# A nanobody against a LuxR family regulator: interface swaps and their predicted effects

The surface of the target that the binder covers is mixed in character, with greasy loops and strands crossed by patches of both positive and negative charge. The target is a bacterial LuxR family transcriptional regulator, possibly shown as a single domain.

Target sequence: MKALLGTLLLAAAVPAAAGPAPASPLLGSWSVDLTRLPIPPEARPKSVTITYSDAGAGKWRADVVVMRPDGSKDHAESVYPLDGTSVPVTGNFEADTTAARLPEANVMIMALAKGGIPASTRIYAVAPDGKTMTETAVYFRDGQPVMRTNYFTRVK

On this surface, I39, P40 and F93 offer greasy contacts in loops, and A43 adds a small one from a helix. Strands supply I117, P118, A119, A137 and the ring of Y139. Charge runs through the same area: R122, R141 and R148 are basic, while E94 and D142 are acidic.

The binder is a nanobody, numbered sequentially rather than by an antibody scheme.

Starting binder sequence: QVQLQESGGGSVQAGGSLKLSCAASGRTSRILLRGWFRQAPGQDREFVATISPALYIDYADSVKGRFTISRDNAKNTGYLQMNSLKPEDTAVYYCAASRRFHTQLEEKFAYWGQGTQVTVSS

Computed backbone of the complex, before any changes:
Amino acid sequence: MKALLGTLLLAAAVPAAAGPAPASPLLGSWSVDLTRLPIPPEARPKSVTITYSDAGAGKWRADVVVMRPDGSKDHAESVYPLDGTSVPVTGNFEADTTAARLPEANVMIMALAKGGIPASTRIYAVAPDGKTMTETAVYFRDGQPVMRTNYFTRVK
Amino acid sequence: QVQLQESGGGSVQAGGSLKLSCAASGRTSRILLRGWFRQAPGQDREFVATISPALYIDYADSVKGRFTISRDNAKNTGYLQMNSLKPEDTAVYYCAASRRFHTQLEEKFAYWGQGTQVTVSS
């Protein structure tokens, strides 16, 4: 909480819930809806699973597993704070760093980069039922913004 | 140094299919975006398809629904499956790669194959 009057003083404290409540509906495992991918069935991955878990000390862990059409797997992983600090990602073909913030309990924003070159921004939003999640990737192509949304269903 | 080599070109009758491959060798870590372009006789080279490392795909309108681009990162190979081929698909097909994540502009592709001929007869 910022205590200064530079822009706006906001001291809205939300009371802590009694007992442990889920910190975020994003936590858990998510499987992509392959049928909604804009890729012909023969070129689709066999599966994409994202798992978000609590890594302690205010950090989250993300595991992304992609099973390719030939049955081989790619596994990307990262452990990150939720304050936008850039950290390493391993096993990701698009990125060697990620940074994330959680502006709402059900919304996470991630910035992905490789070698200092911005790759995409990913916005994850969990629906009110807690069972579906969208991933919107935002990037620029030849000066034009492109936004692509994938749909996930909770596995666990 | 990145080398790209196409294979799988040839002649087919209209309605037929071909699958092109593009093997990459050398410093393949410099490759982000993979693409295909084509050039018919007397025409400028035109964009056909691209696929990003995250599998974001773009197609030229003229090939949408008929062509499928894919990539196999373990084999450092890209593919273009061409179905329902038409005589106007006759061209030299070039695989290309960019150090950018996303572009359709020919001049932003740093690496090019030598080309493979595709001929579609009526």

In this starting design, the second binding loop (CDR2) lays P53 against F93, A54 against E94, and Y56 across R122, A137, Y139 and R148. D58 forms salt bridges with R141 and R148. In the third loop (CDR3), F101 lies against E94, I117, P118 and A119, H102 meets Y139 and R141, and residues 103 to 105 gather around D142.

Structures and outcomes alike are computed, not measured: each effect comes from comparing how a structure prediction model rates the interface with and without the change. Each mutant carries one or more swaps and is compared with the reference, the best design so far.

## 1. Swaps at positions 53, 56, 59 and 101

With P to F at position 53, Y to F at position 56, Y to S at position 59 and F to L at position 101, the binder is predicted to hold the target far less firmly. The starting design stays the reference. F53 gains contacts with D74 and E94 and backbone hydrogen bonds to R68 and E94. F56 loses touch with R122, S59 gives up a slight contact with P40, and L101 keeps E94 and A119 but leaves I117 and P118. The smaller, non-aromatic L101 may cover the target less well, though the four swaps cannot be separated here.

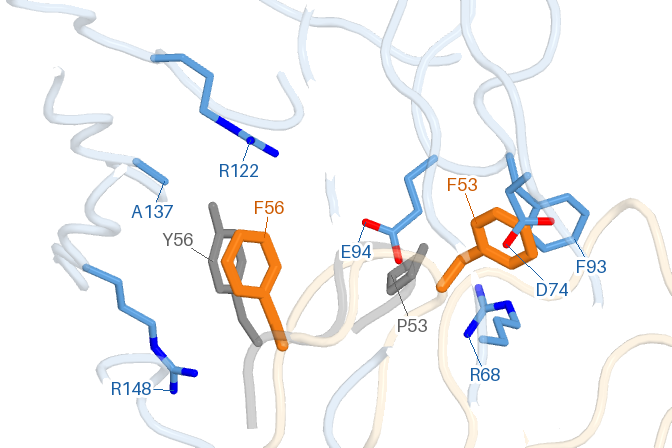
Close-up of the swaps Y to F at position 56 and P to F at position 53, with the old side chains gray, the new ones orange and target residues including F93, E94, A137 and R148 blue. The close-ups each come from a single predicted structure, whose polar contacts are dashed; the text goes by what most predictions agree on, which may be fewer bonds.

## 2. Swap at position 56

The mutant with Y to F at position 56 is predicted to show stronger binding than the reference, and it becomes the new reference. Y56 lies in CDR2 against the target's R122, A137, Y139 and R148, and F56 touches the same four residues. The swap removes only a hydroxyl, for which no hydrogen bond is seen in the reference, so the likely benefit is one less unpaired polar group at the interface. The loss in the previous mutant therefore probably lies with its other swaps.

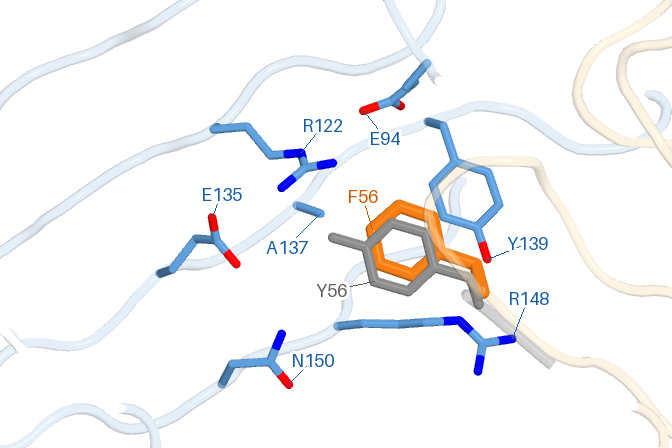
Close-up of Y to F at position 56, with the target's R122, A137, Y139 and R148 among the residues drawn.

## 3. Swap at position 101

Judged against the reference, the mutant with F to H at position 101 has a predicted hold on the target that is neither clearly firmer nor looser. The reference is unchanged. F101, in CDR3, touches the target's E94, K114, I117, P118 and A119; H101 keeps only E94 and A119. Histidine is smaller and more polar but still aromatic, which may let it make up for the lost greasy contact.

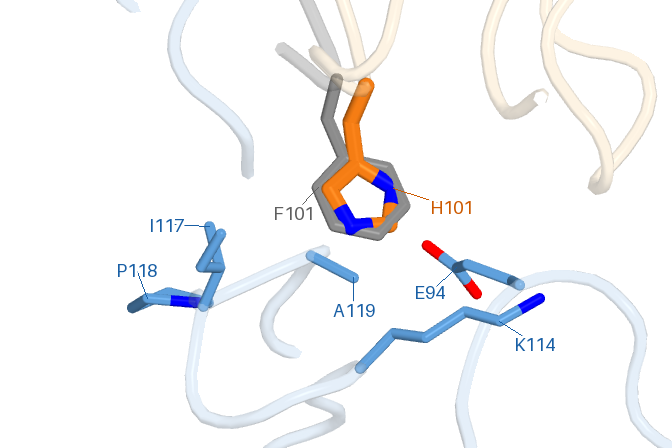
Close-up of F to H at position 101, with the target's E94, K114, I117, P118 and A119 drawn.

## 4. Swaps at positions 32, 101, 104 and 105

For the mutant combining L to S at position 32, F to H at position 101, Q to R at position 104 and L to K at position 105, the predicted affinity for the target increases. All four swaps are carried forward. S32, in the first loop (CDR1), still only grazes K114. H101 touches E94, K114 and A119. R104 keeps its backbone hydrogen bond to D142, although its side chain now sits near the like-charged R141. K105 stays against D142, where its positive charge plausibly suits the acid better than leucine did. Elsewhere, I31 gains a backbone hydrogen bond to K114, P53 reaches E94 and R99 reaches I117. Since H101 alone made little difference, the gain probably needs the other swaps, but which of them matters is unresolved.

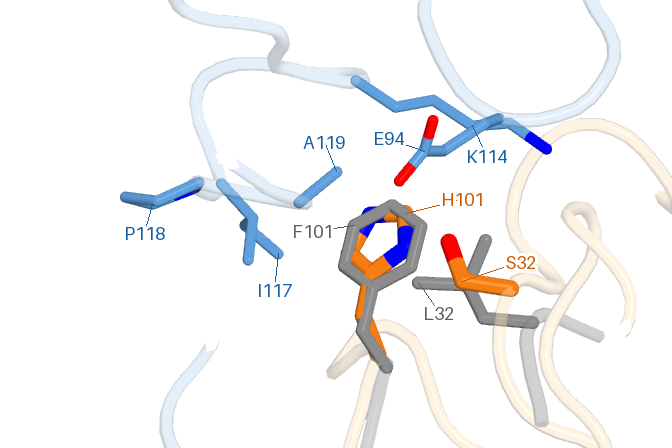
Close-up of F to H at position 101 and L to S at position 32, with the target's E94, K114, I117, P118 and A119 drawn.

## 5. Swaps at positions 34 and 55

What is modeled in this case is R to M at position 34 together with L to W at position 55, and the pair appears to enhance predicted binding to the target. Both swaps enter the reference. Neither R34 nor M34 has a steady target contact. L55, in CDR2, has none either, but W55 lies against the target's I39 and A43. A large aromatic side chain probably adds greasy contact there. The contacts point to W55, yet this mutant cannot separate the two swaps.

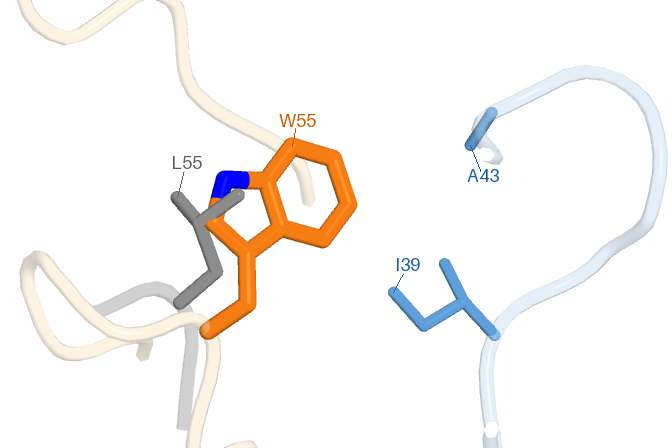
Close-up of L to W at position 55, with the target's I39 and A43 drawn.

## 6. Swap at position 103

With T to Y at position 103, the binder is predicted to hold the target less firmly, and the reference stands. T103, in CDR3, hydrogen-bonds to the target's D142. Y103 loses that bond and only brushes R141 and D142, while F56 gains a contact with S120. The bulkier tyrosine probably fits poorly where the small threonine made its bond.

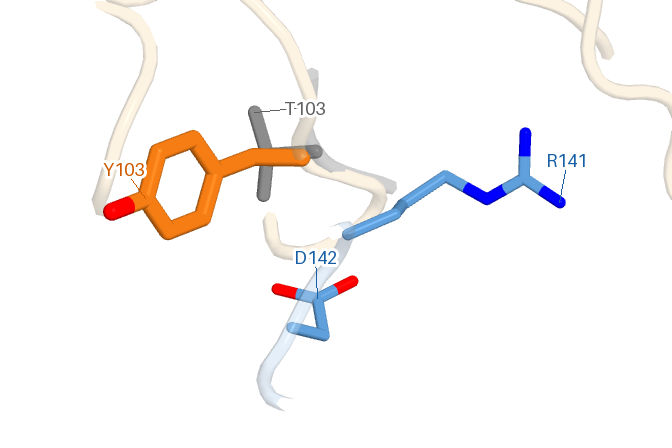
Close-up of T to Y at position 103, with the target's R141 and D142 drawn.

## 7. Swap at position 57

The mutant with I to V at position 57 is expected to show binding about on par with the reference, which is kept. I57, in CDR2, touched I39 and R148 in the starting design but has no steady target contact in the current reference, and V57 has none either. Exchanging one greasy side chain for a slightly smaller one would be expected to matter little here.

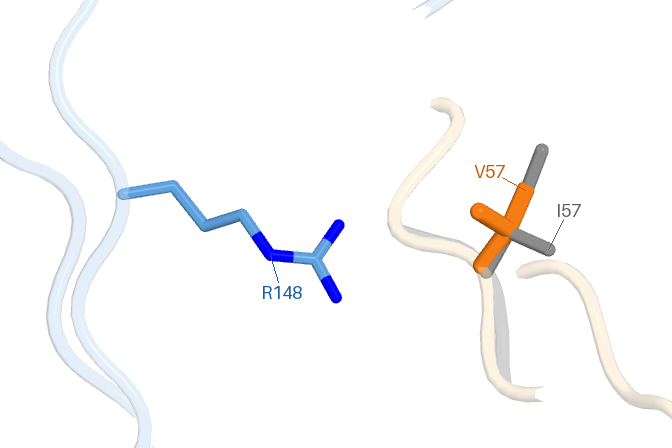
Close-up of I to V at position 57, with the target's R148 drawn.

## 8. Swaps at positions 29, 53, 58 and 103

Judged against the reference, the mutant with S to N at position 29, P to R at position 53, D to V at position 58 and T to A at position 103 has a far looser predicted hold on the target. The reference does not change. In it, S29 grazes K114, P53 lies against F93 and E94, D58 forms a salt bridge with R141, and T103 hydrogen-bonds to D142. The model does not settle on a placement for the mutant, so its new contacts cannot be read. V58 cannot form a salt bridge and A103 has no side-chain hydrogen bond to offer, which may contribute, but the swaps' shares are unknown.

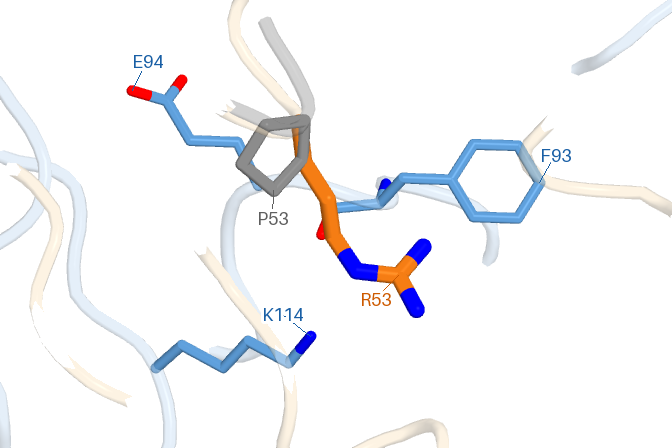
Close-up of P to R at position 53, with the mutant laid onto the earlier design's pose and the target's F93, E94 and K114 drawn.

## 9. Swaps at positions 32, 54, 56 and 101

For the mutant with S to L at position 32, A to S at position 54, F to Y at position 56 and H to F at position 101, the predicted affinity for the target decreases sharply. The reference remains in place. S54 gains hydrogen bonds to E94 and a backbone one to R148. Y56 gains a hydrogen bond to R148 and touches V146, but leaves A137. F101 gives up K114 for Y139. Meanwhile I31 loses its backbone bond to K114, and H102 its bond to the backbone of A119. These losses may weigh against the binder, but the contacts do not account for so large a drop.

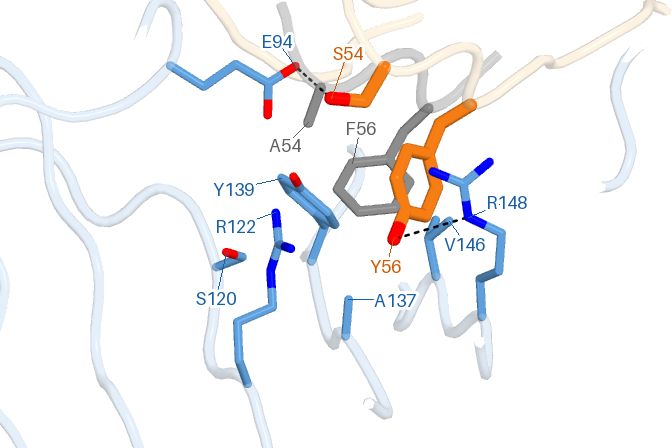
Close-up of F to Y at position 56 and A to S at position 54, with target residues including E94, A137, Y139 and R148 drawn.

## 10. Swaps at positions 30 and 108

What is modeled in this case is R to S at position 30 with K to S at position 108, and the pair appears to leave predicted binding to the target essentially unaffected. The reference is retained. R30 lies in CDR1 and K108 in CDR3; neither has a steady target contact before or after the change. Removing two positive charges that touch nothing would be expected to cost little.

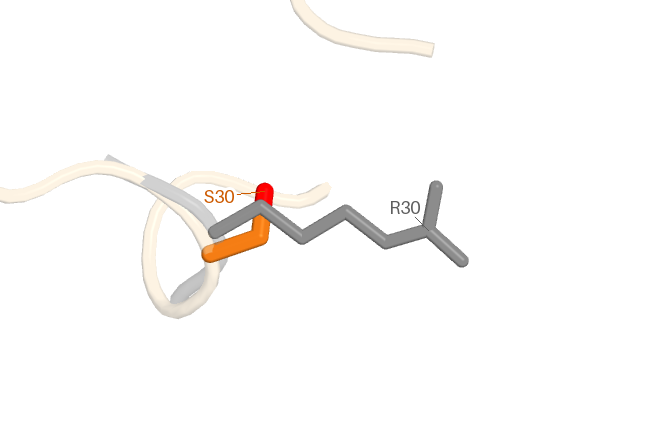
Close-up of R to S at position 30, with no target residue close enough to be drawn.

## 11. Swaps at positions 102 and 105

With H to Y at position 102 and K to H at position 105, the binder is predicted to hold the target less firmly. The reference is not replaced. H102 hydrogen-bonds to the backbone of A119 and lies against Y139 and R141. Y102 keeps those two neighbors and touches A119, but its hydrogen bond goes to E94 instead, and H101 loses its contact with E94. H105 still meets D142, though histidine is usually less positively charged than lysine, which may weaken that pairing. The two swaps' effects cannot be told apart.

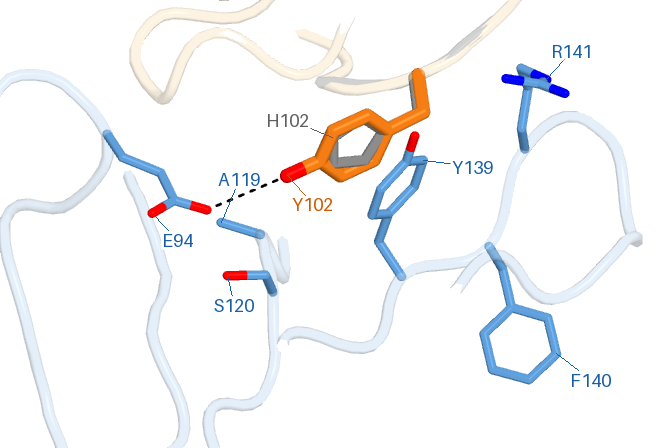
Close-up of H to Y at position 102, with target residues including E94, A119, Y139 and R141 drawn.

## 12. Swap at position 29

The mutant with S to G at position 29 is predicted to show binding about on par with the reference, which carries on unchanged. S29, in CDR1, only skims the target's K114, and G29 does the same. With so little contact at stake, losing the small side chain probably matters little.

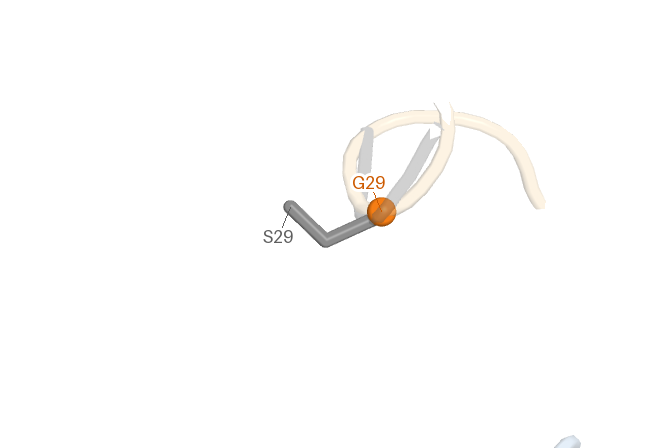
Close-up of S to G at position 29, with no target residue close enough to be drawn.

## 13. Swap at position 54

Judged against the reference, the mutant with A to N at position 54 has a looser predicted hold on the target, and the reference stays. A54, in CDR2, rests against E94. N54 turns to Y139, with a hydrogen bond and direct contact, and makes a backbone hydrogen bond to R148. Its neighbors shift too: F56 reaches V146, H101 trades its contacts with E94 and K114 for Y139 and a hydrogen bond to the backbone of E94, and H102 loses its bond to the backbone of A119. The larger asparagine probably disturbs an arrangement that the small alanine allows.

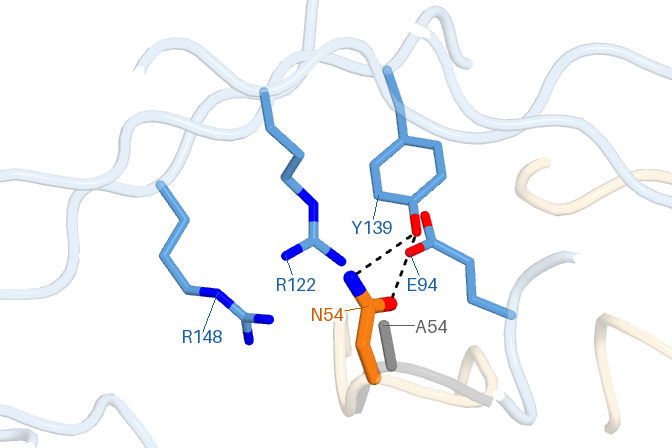
Close-up of A to N at position 54, with the target's E94, R122, Y139 and R148 drawn.

## 14. Swaps at positions 56, 101, 102 and 105

For the mutant with F to Y at position 56, H to M at position 101, H to Y at position 102 and K to T at position 105, the predicted affinity for the target decreases greatly. The reference holds its place. Y56 gains a hydrogen bond to R122 but leaves A137. M101 keeps all the contacts of H101. Y102 again exchanges the bond to the A119 backbone for one to E94. T105 hydrogen-bonds to D142, and K108 forms a salt bridge with it. Losing the charge of K105 may hurt, but most contacts survive, and they do not explain the size of the drop.

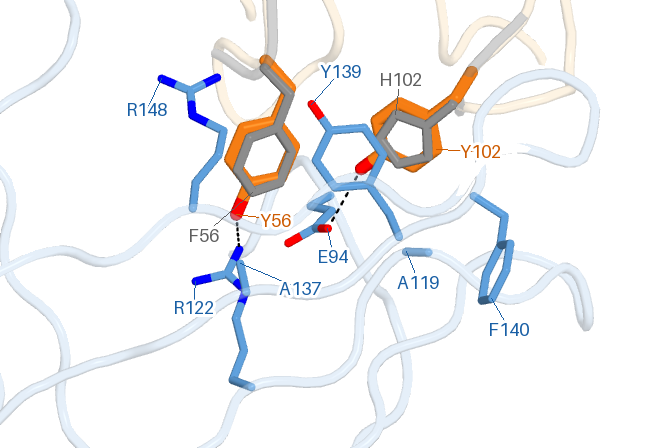
Close-up of H to Y at position 102 and F to Y at position 56, with target residues including E94, A119, R122 and Y139 drawn.

## 15. Swap at position 29

What is modeled in this case is S to N at position 29, and it appears to leave predicted binding to the target about the same. The reference is kept. N29, like S29, does no more than graze K114. The added size and polarity probably find nothing on the target to engage.

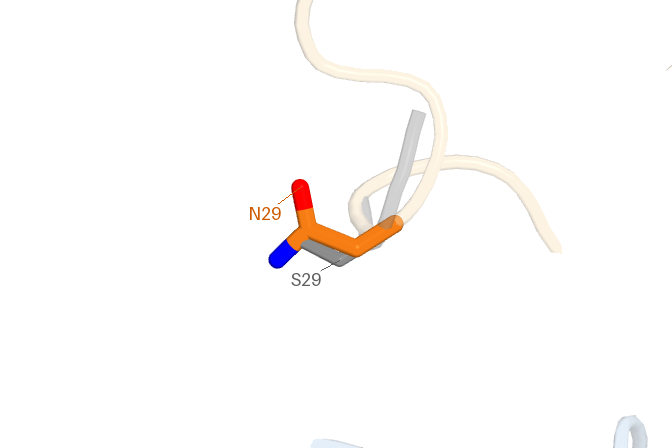
Close-up of S to N at position 29, with no target residue close enough to be drawn.

## 16. Swaps at positions 56, 101, 102 and 104

With F to Q at position 56, H to F at position 101, H to W at position 102 and R to K at position 104, the binder is predicted to hold the target far less firmly. The reference is unchanged. F56 lies against A137, Y139 and R148, H101 against E94, K114 and A119, and H102 against Y139 and R141, while R104 makes a backbone hydrogen bond to D142. The model finds no reliable placement for the mutant, so the new contacts stay unknown. Q56 replaces an aromatic ring with a polar chain, a plausible but unproven part of the loss.

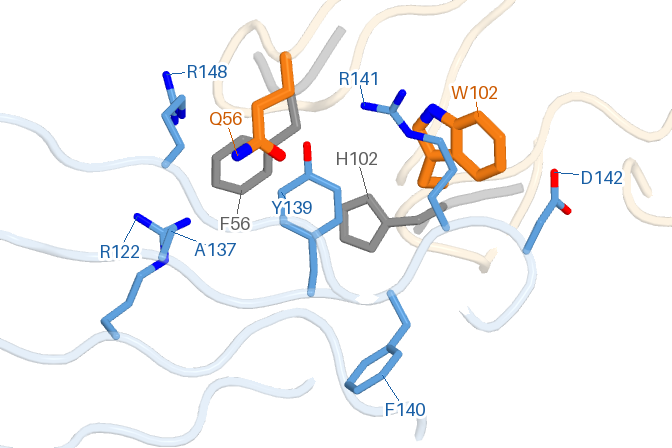
Close-up of F to Q at position 56 and H to W at position 102, with target residues including A137, Y139, R141 and R148 drawn.

## The best design and what the target favors

The best design overall is the reference set by the swaps at positions 34 and 55. It also carries F56, S32, H101, R104 and K105, and is predicted to bind far better than the starting design.

Final binder sequence: QVQLQESGGGSVQAGGSLKLSCAASGRTSRISLMGWFRQAPGQDREFVATISPAWFIDYADSVKGRFTISRDNAKNTGYLQMNSLKPEDTAVYYCAASRRHHTRKEEKFAYWGQGTQVTVSS

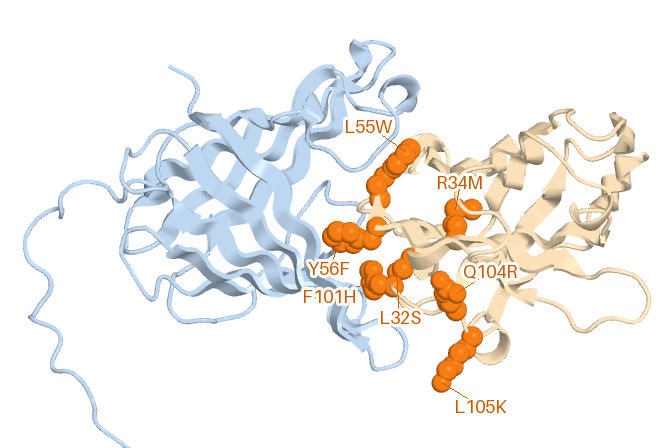
The whole final complex, with the target pale blue, the binder pale orange and the side chains that differ from the start shown as orange spheres.

The predictions favor a binder that meets this surface with CDR2 and CDR3. Position 56 wants a plain aromatic ring against A137, Y139 and R148: F beats Y when tested alone, and mutants that restore Y fare worse even with new hydrogen bonds, though other swaps accompany them. Position 55 appears to suit a large aromatic side chain over I39 and A43, with credit shared with M34. Position 54 wants to stay small; N is worse alone, and S appears only in a losing combination.

Around D142, T103 is worth keeping for its hydrogen bond, since Y is worse alone. K105 offers a fitting positive charge, and H and T there appear only in losing groups. R104 arrives with a gain despite its like-charged neighbor R141, so its own value is open. H102 is best left alone, as Y and W occur only in mutants predicted to be weaker. D58, with its salt bridge to R141, and P53, beside F93 and E94, also look worth keeping, on less direct evidence. Position 101 accepts F or H about equally in the one direct test.

Positions 29, 30, 57 and 108 tolerate the mild changes tried and offer little to gain. What the predictions advise against is bulk at 54 or 103, and changing several contact residues at once. A new hydrogen bond is no guarantee of a better design if it disturbs contacts already in place.